A phenylalanine on a loop stood out at one edge of an otherwise largely helical, glutamate-rich site on the target, a STAS/SEC14 domain-containing protein from Halobacteria. All structures and binding outcomes described here were computed, and none came from an assay.

Target sequence: MTSQRNEIPDPDRYEWEFENRDGVGIWFMNGWQGFADETLEAASQHYRERGKQSDIEATVAVFGDETSLPKETQEYMGEEWSANGAYTGVERVGFVSDGITAMAVKSRMDIDGAEVESFDDLEAALEWARGA

Starting 87-residue minibinder: SAELREEVSYLERDLKYLPLMVSSIQDQIRMLEMIAAGAKNVPGAPPVFYDPEARKKILAELKEKVAASPERYKKALAEYEAAKAQL

Predicted complex (target, then binder):
């Protein structure tokens, strides 16, 4: 039983949800507005704890379109999310968005031992994450 | 141990980023207050900040978080110091 709350997201709020699809952990951040806030912190902590478990072989995060990344968000993601990615031990970390957000996030990542890629299509990211 | 060192490292980063998150929250409060005063097209403000009901709820929540932030930092510091002392 996980110790963290998995809430049904309110997409008008700073919410996220998680799903494991055949060993790829997916964090849906569609309702997140791009701020370094408690939503981002909670998702990052869940990513660290859940992504470390042996049933997760790769991870993918999905962002909403046109999310602006303020300076504080860039600092948090560049250091904290990269550190958590390395902690999980997964070898593939994907980011998905309709706009430029996934590429911007990818550009801040430095995860030793992992490939980091961005996509504009979730199914393409999942195929890549599985190593197909 | 490696697990304890990793936990200390995680707690240290948490401490580093708490003030940065408070700064982010304060920036959002400023945006919301400008919009409540009639400002339009505030740079960086997402569309939800312009919905009067959502704006009121978000503003109240963010002010509460700022008010709680000194105690949150104190707790985080205590956790870090306790974990580090075990190394």
């Amino acid at each position: 039983m996980t110790s963290q709350r998995n809430e049904i997201p309110d997409p008008d709020r700073y919410e996220w949800e998680f799903e494991n699809r055949d060993g790829v952990g997916i964090w849906f951040m569609n309702g997140w507005q791009g701020f370094a806030d408690e939503t981002l912190e909670a998702a990052s902590q869940h990513y660290r704890e859940r992504g470390k478990q042996s049933d997760i072989e790769a991870t993918v995060a999905v962002f909403g379109d046109e999310t602006s990344l303020p300076k504080e968000t860039q600092e948090y993601m560049g250091e904290e999310w990269s550190a958590n990615g390395a902690y999980t031990g997964v070898e593939r970390v994907g980011f998905v968005s309709d706009g430029i957000t996934a590429m911007a996030v990818k550009s801040r990542m430095d995860i030793d031992g992992a490939e980091v890629e961005s996509f504009d299509d979730l199914e393409a990211a999942l195929e890549w994450a599985r190593g197909a | 141990s490696a697990e304890l060192r990793e936990e200390v490292s995680y707690l240290e980063r948490d401490l580093k980023y708490l003030p940065l998150m408070v700064s982010s929250i304060q920036d959002q409060i400023r945006m919301l207050e400008m919009i409540a005063a009639g400002a339009k097209n505030v740079p960086g403000a997402p569309p939800v900040f312009y919905d009067p009901e959502a704006r009121k709820k978000i503003l109240a929540e963010l002010k509460e978080k700022v008010a709680a932030s000194p105690e949150r930092y104190k707790k985080a510091l205590a956790e870090y110091e306790a974990a580090k002392a075990q190394l």

In the starting model, the binder's first helix ran from target R48 and Y87, across Y76, to that phenylalanine, F35. A binder loop also reached F35, while the second helix formed salt bridges with target E38 and E41. This design served as the initial lead.

## Variant 1

Predicted binding improved after mutation of Y to L at position 17. Leucine kept the tyrosine's packing against target Y76, E79 and E80 but gave up its hydrogen bond to E79, suggesting that nonpolar fit mattered more at this first-helix position. The variant became the current lead.

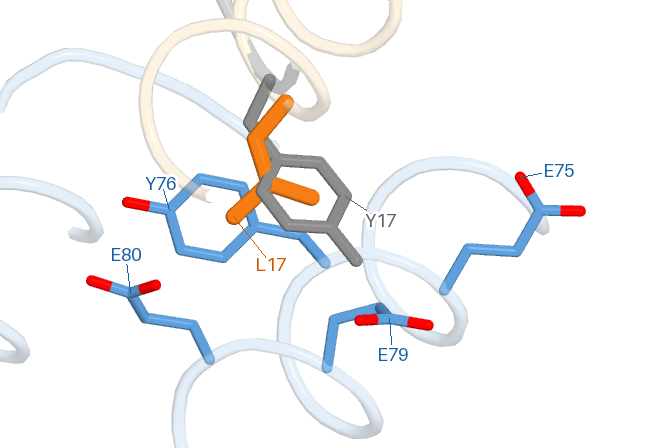
Y to L at position 17, with the old side chain in gray, the new one in orange and target E75, Y76, E79 and E80 in blue. The close-ups each come from a single predicted structure, whose polar contacts are dashed; the text goes by what most predictions agree on, which may be fewer bonds.

## Variant 2

The binder bearing P to A at position 46 was predicted to engage the target far less tightly than the current lead. The loop proline had rested against target F35, and the variant could not be placed reliably. Proline's rigid ring may have both shaped the loop and supplied packing surface.

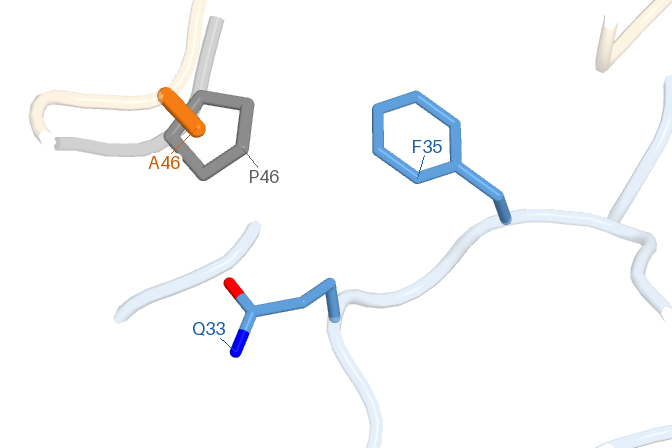
P to A at position 46, overlaid on the earlier pose, with target Q33 and F35.

## Variant 3

Once S to H at position 24 was introduced, the modelled binder held the target much more loosely. Serine had packed against target A36 and hydrogen-bonded to its backbone. No dependable pose emerged with histidine, whose ring was probably too large for so close an approach.

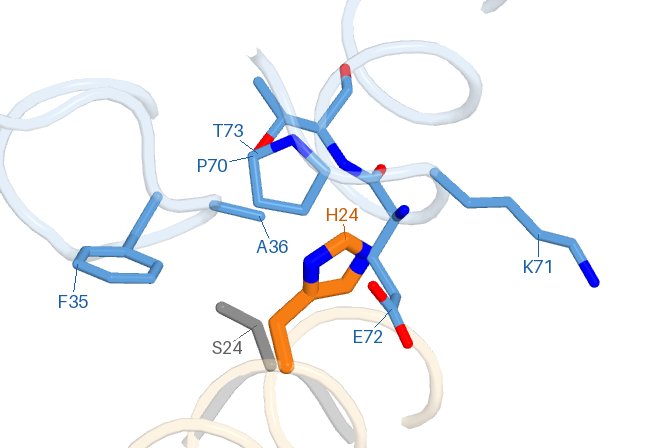
S to H at position 24, overlaid on the earlier pose, with target F35, A36 and E72.

## Variant 4

Mutation of Q to V at position 28 resulted in a large predicted loss of binding. Glutamine had lain against target F35, whereas the valine variant had no well-defined placement. A short, beta-branched side chain may have failed to reach the ring or suited the first helix poorly.

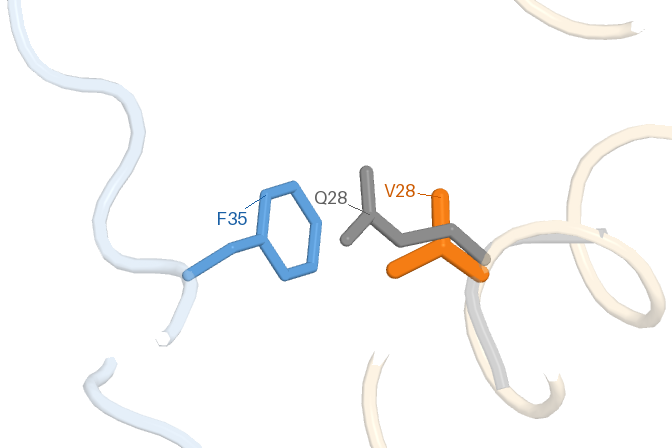
Q to V at position 28, overlaid on the earlier pose, with target F35.

## Variant 5

Computed binding after S to T at position 24 was far weaker. Threonine retained a hydroxyl like the one serine offered to the backbone of target A36, yet gave no reliable complex. Together with the histidine result, this suggested too little room for even an added methyl group.

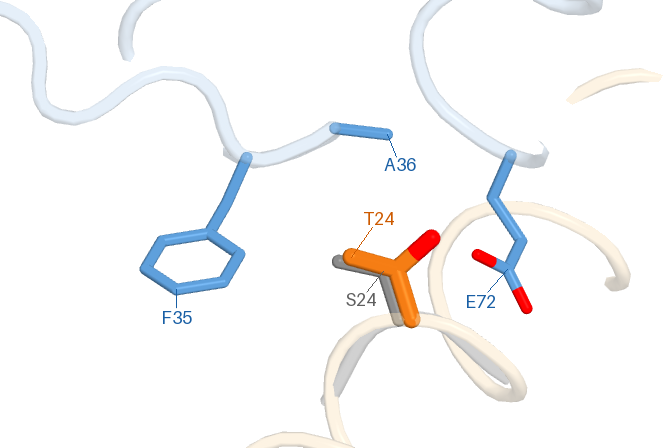
S to T at position 24, overlaid on the earlier pose, with target F35, A36 and E72.

## Variant 6

With L to W at position 17, L to N at 20, M to V at 21 and S to W at 23 installed, the design was predicted to be a far inferior binder. The original residues had formed the middle of the interface, packing on target residues including E41, E75 and Y76 and hydrogen-bonding to E72. The variant lacked a credible pose, and no single mutation could be blamed.

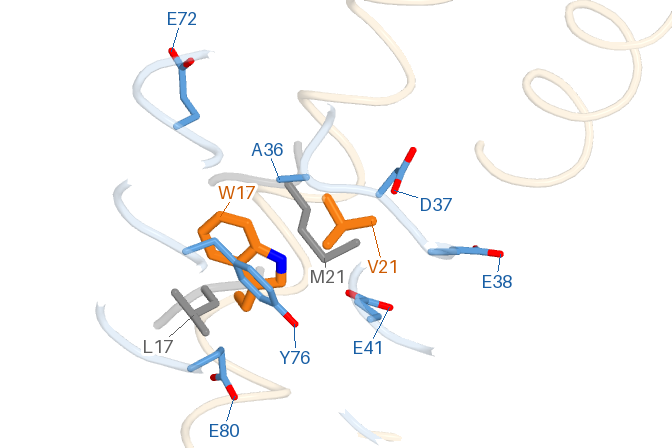
M to V at position 21 and L to W at position 17, with target D37, E41, Y76 and E80.

## Variant 7

Predicted binding remained comparable after R to N at position 72. The second-helix arginine had formed a salt bridge with target E41, while asparagine made no persistent contact, so that bridge apparently contributed little. The mutation was not carried forward.

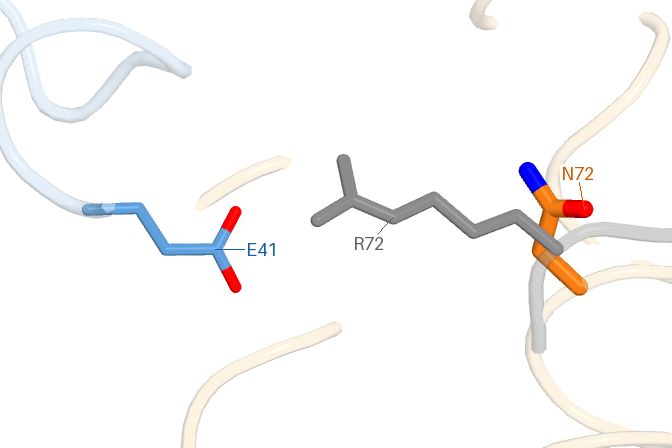
R to N at position 72, with target E41.

## Variant 8

The binder bearing D to R at position 14 was predicted to engage the target more tightly than the current lead. Aspartate had placed a negative charge beside target E41, and arginine turned that likely repulsion into a salt bridge. Elsewhere on the first helix, R13 gained packing on target E80, and L20 on target E72 and Y76. The mutation was kept.

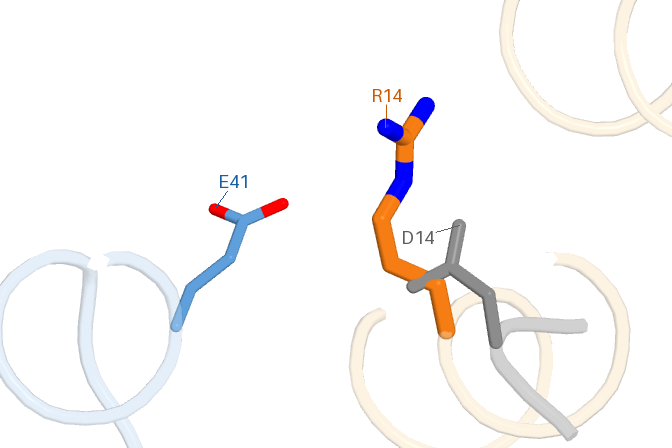
D to R at position 14, with target E41.

## Variant 9

Once E to K at position 6, Y to K at 10, L to M at 17 and K to P at 65 were introduced, modelled binding was much looser. Binder E6 and Y10 had engaged target R48, L17 had touched target E41 and Y76, and K65 had paired with target E38. No trustworthy pose remained. Lysines near R48 and a proline within the second helix were plausible causes that could not be separated.

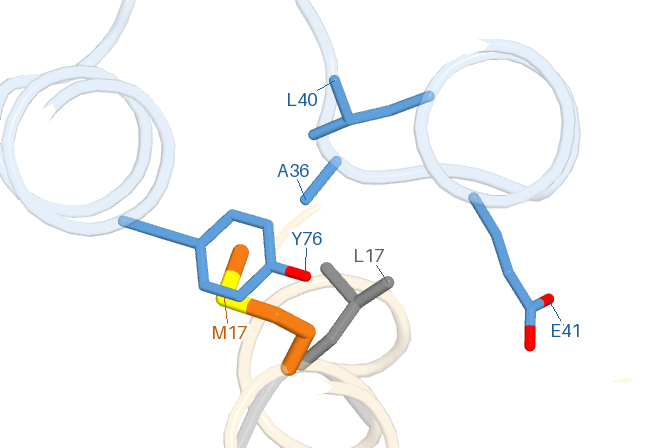
L to M at position 17, overlaid on the earlier pose, with target A36, L40, E41 and Y76.

## Variant 10

Combining R to K at position 13, S to P at 24, Q to D at 28 and R to K at 72 resulted in a large predicted loss of binding. The arginines had paired with target glutamates, while S24 and Q28 had met target A36 and F35. The variant could not be positioned with confidence. Proline may have distorted the first helix, although its effect was not isolated.

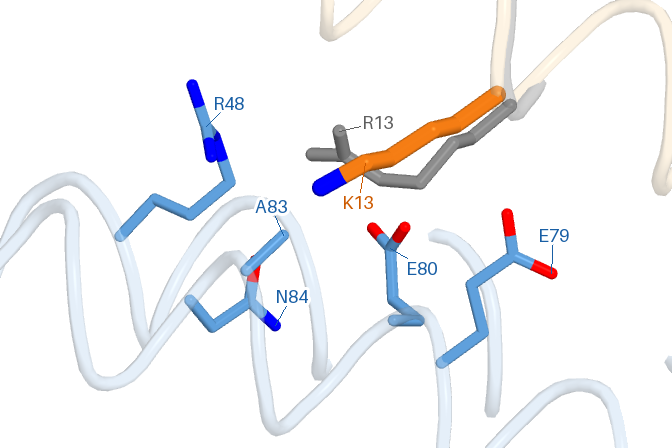
R to K at position 13, overlaid on the earlier pose, with target R48, E80 and A83.

## Variant 11

Computed binding after E to L at position 6, Y to F at 10, R to E at 13 and L to E at 20 was far weaker. The mutations removed the salt-bridge partners of target R48 and E80, and no convincing complex was found. The new glutamates may also have been repelled by target E80 and E72, but individual contributions were unresolved.

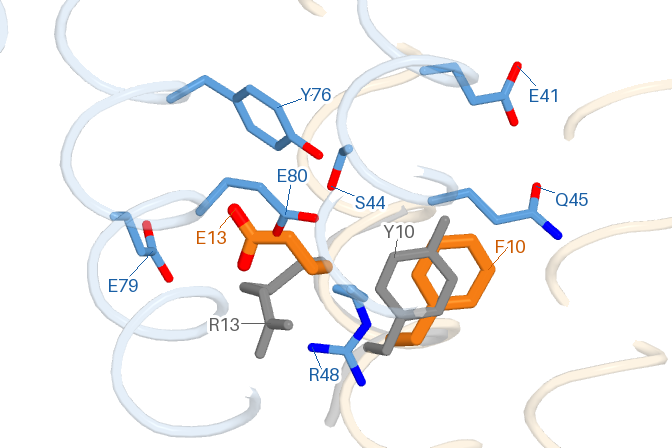
Y to F at position 10 and R to E at position 13, overlaid on the earlier pose, with target Q45, R48 and E80.

## Variant 12

With K to R at position 65 installed, the design was predicted to be an inferior binder. Arginine preserved the second helix's salt bridge to target E38 and packed against that residue, but also came near the target's own R13. Repulsion between the arginines may have outweighed the added packing, and lysine was retained.

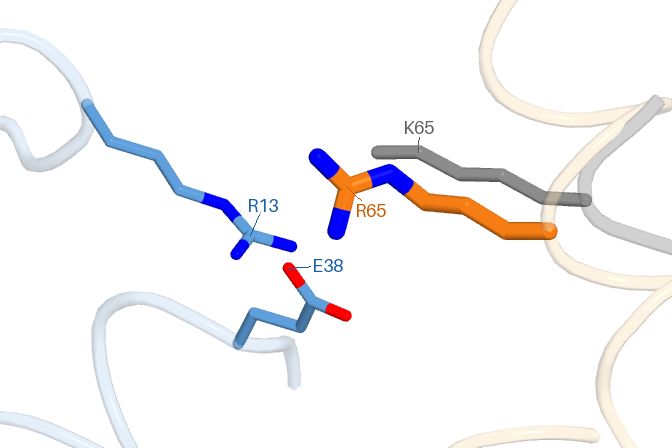
K to R at position 65, with target R13 and E38.

## Variant 13

Predicted binding remained comparable after I to Y at position 25, A to G at 39, R to Q at 55 and P to K at 70. None of the original residues had touched the target consistently. Of the replacements, only Y25 did, packing on target D37 and hydrogen-bonding to the E38 backbone. Meanwhile, binder P46 lost contact with target Q33 and F35. The current lead was unchanged.

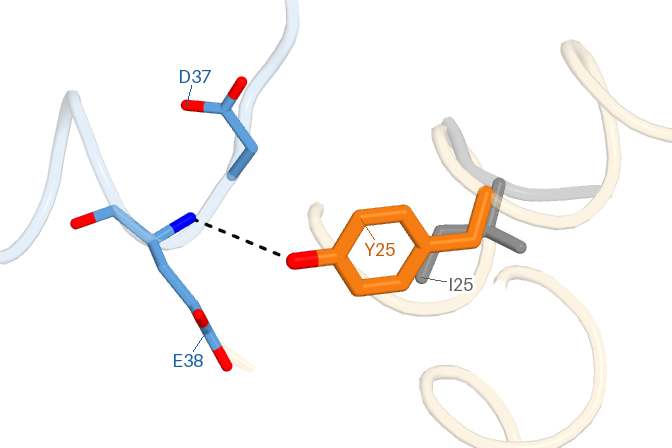
I to Y at position 25, with target D37 and E38.

## Variant 14

The binder bearing I to Y at position 25 alone was predicted to engage the target more tightly than the current lead, and replaced it. Unlike isoleucine, tyrosine reached from the first helix to pack on target D37 and hydrogen-bond to E38. By inference, the other mutations in variant 13 had collectively offset this benefit.

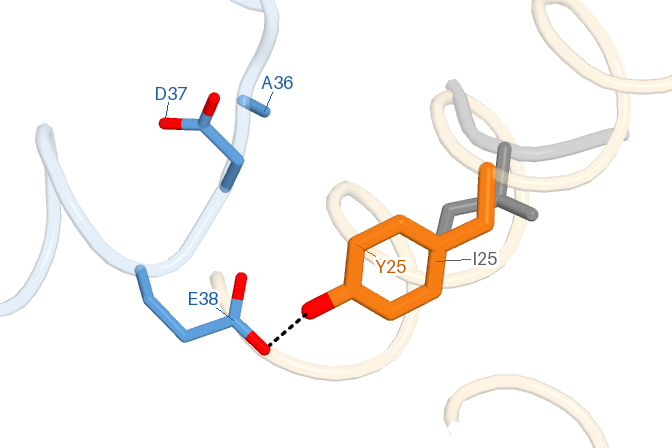
I to Y at position 25, with target A36, D37 and E38.

## Variant 15

Once L to K at position 20 was introduced, the modelled binder held the target more loosely. Leucine had packed against target E72 and Y76, whereas lysine only grazed A36. Binder K16 also lost its salt bridge to target E79, and Y25 its hydrogen bond to target E38. Despite the acidic surroundings, nonpolar packing seemed more useful here than positive charge, and leucine stayed.

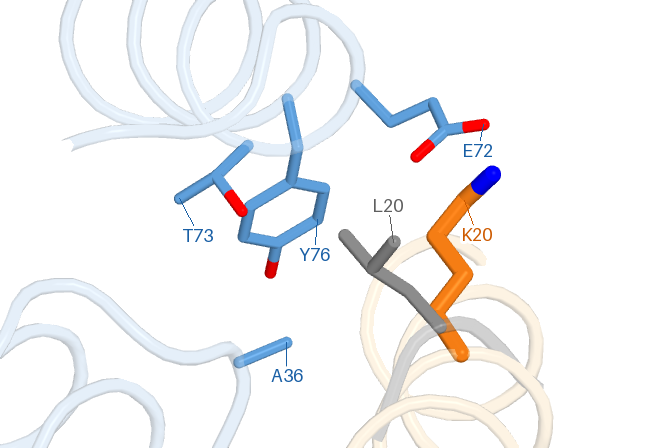
L to K at position 20, with target A36, E72, T73 and Y76.

## Variant 16

Combining L to I at position 17, M to E at 34, P to E at 47 and A to L at 83 resulted in a predicted improvement in binding. Only position 17 contacted the target steadily, keeping Y76 and exchanging E41 for E80. Binder R14 took over the salt bridge to target E80 from binder R13. Isoleucine may have fitted better, but indirect effects of the other mutations could not be excluded. All four were kept.

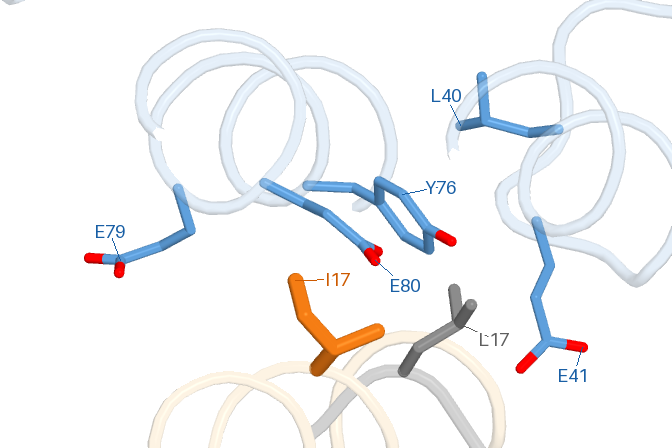
L to I at position 17, with target E41, Y76, E79 and E80.

## Final design and target preferences

Variant 16 was the best design overall, with far better predicted binding than the start. It carried the new residues R14, I17, Y25, E34, E47 and L83.

Final sequence: SAELREEVSYLERRLKILPLMVSSYQDQIRMLEEIAAGAKNVPGAPEVFYDPEARKKILAELKEKVAASPERYKKALAEYEALKAQL

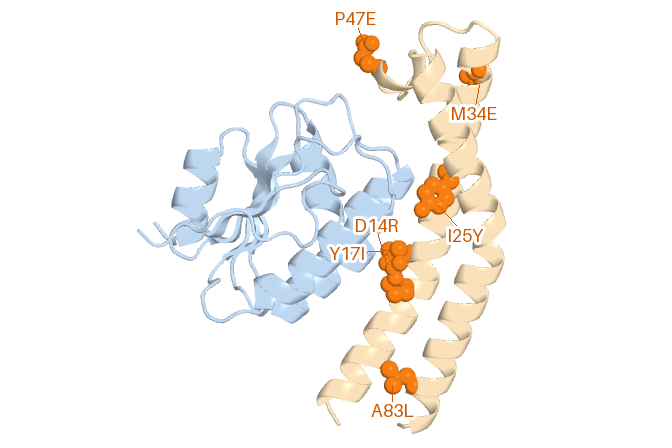
The final complex, with the target in pale blue, the binder in pale orange and side chains differing from the start as orange spheres.

The predictions favored a helix with a nonpolar center, where binder I17, L20 and M21 covered target Y76. Around it, they favored arginine at position 14 to pair with target E41 and E80, tyrosine at 25 to reach target D37, and lysine over arginine at 65 opposite target E38. At the target's loop, they favored a small serine at 24 against A36, with glutamine at 28 and proline at 46 against F35. Binder E6 and Y10 met target R48 but were never tested singly, while the salt bridge from binder R72 appeared dispensable when tested.

The changes to avoid, according to these models, were added bulk at position 24, trimming the side chains that met target F35, an acidic residue at 14, and lysine in place of leucine at 20.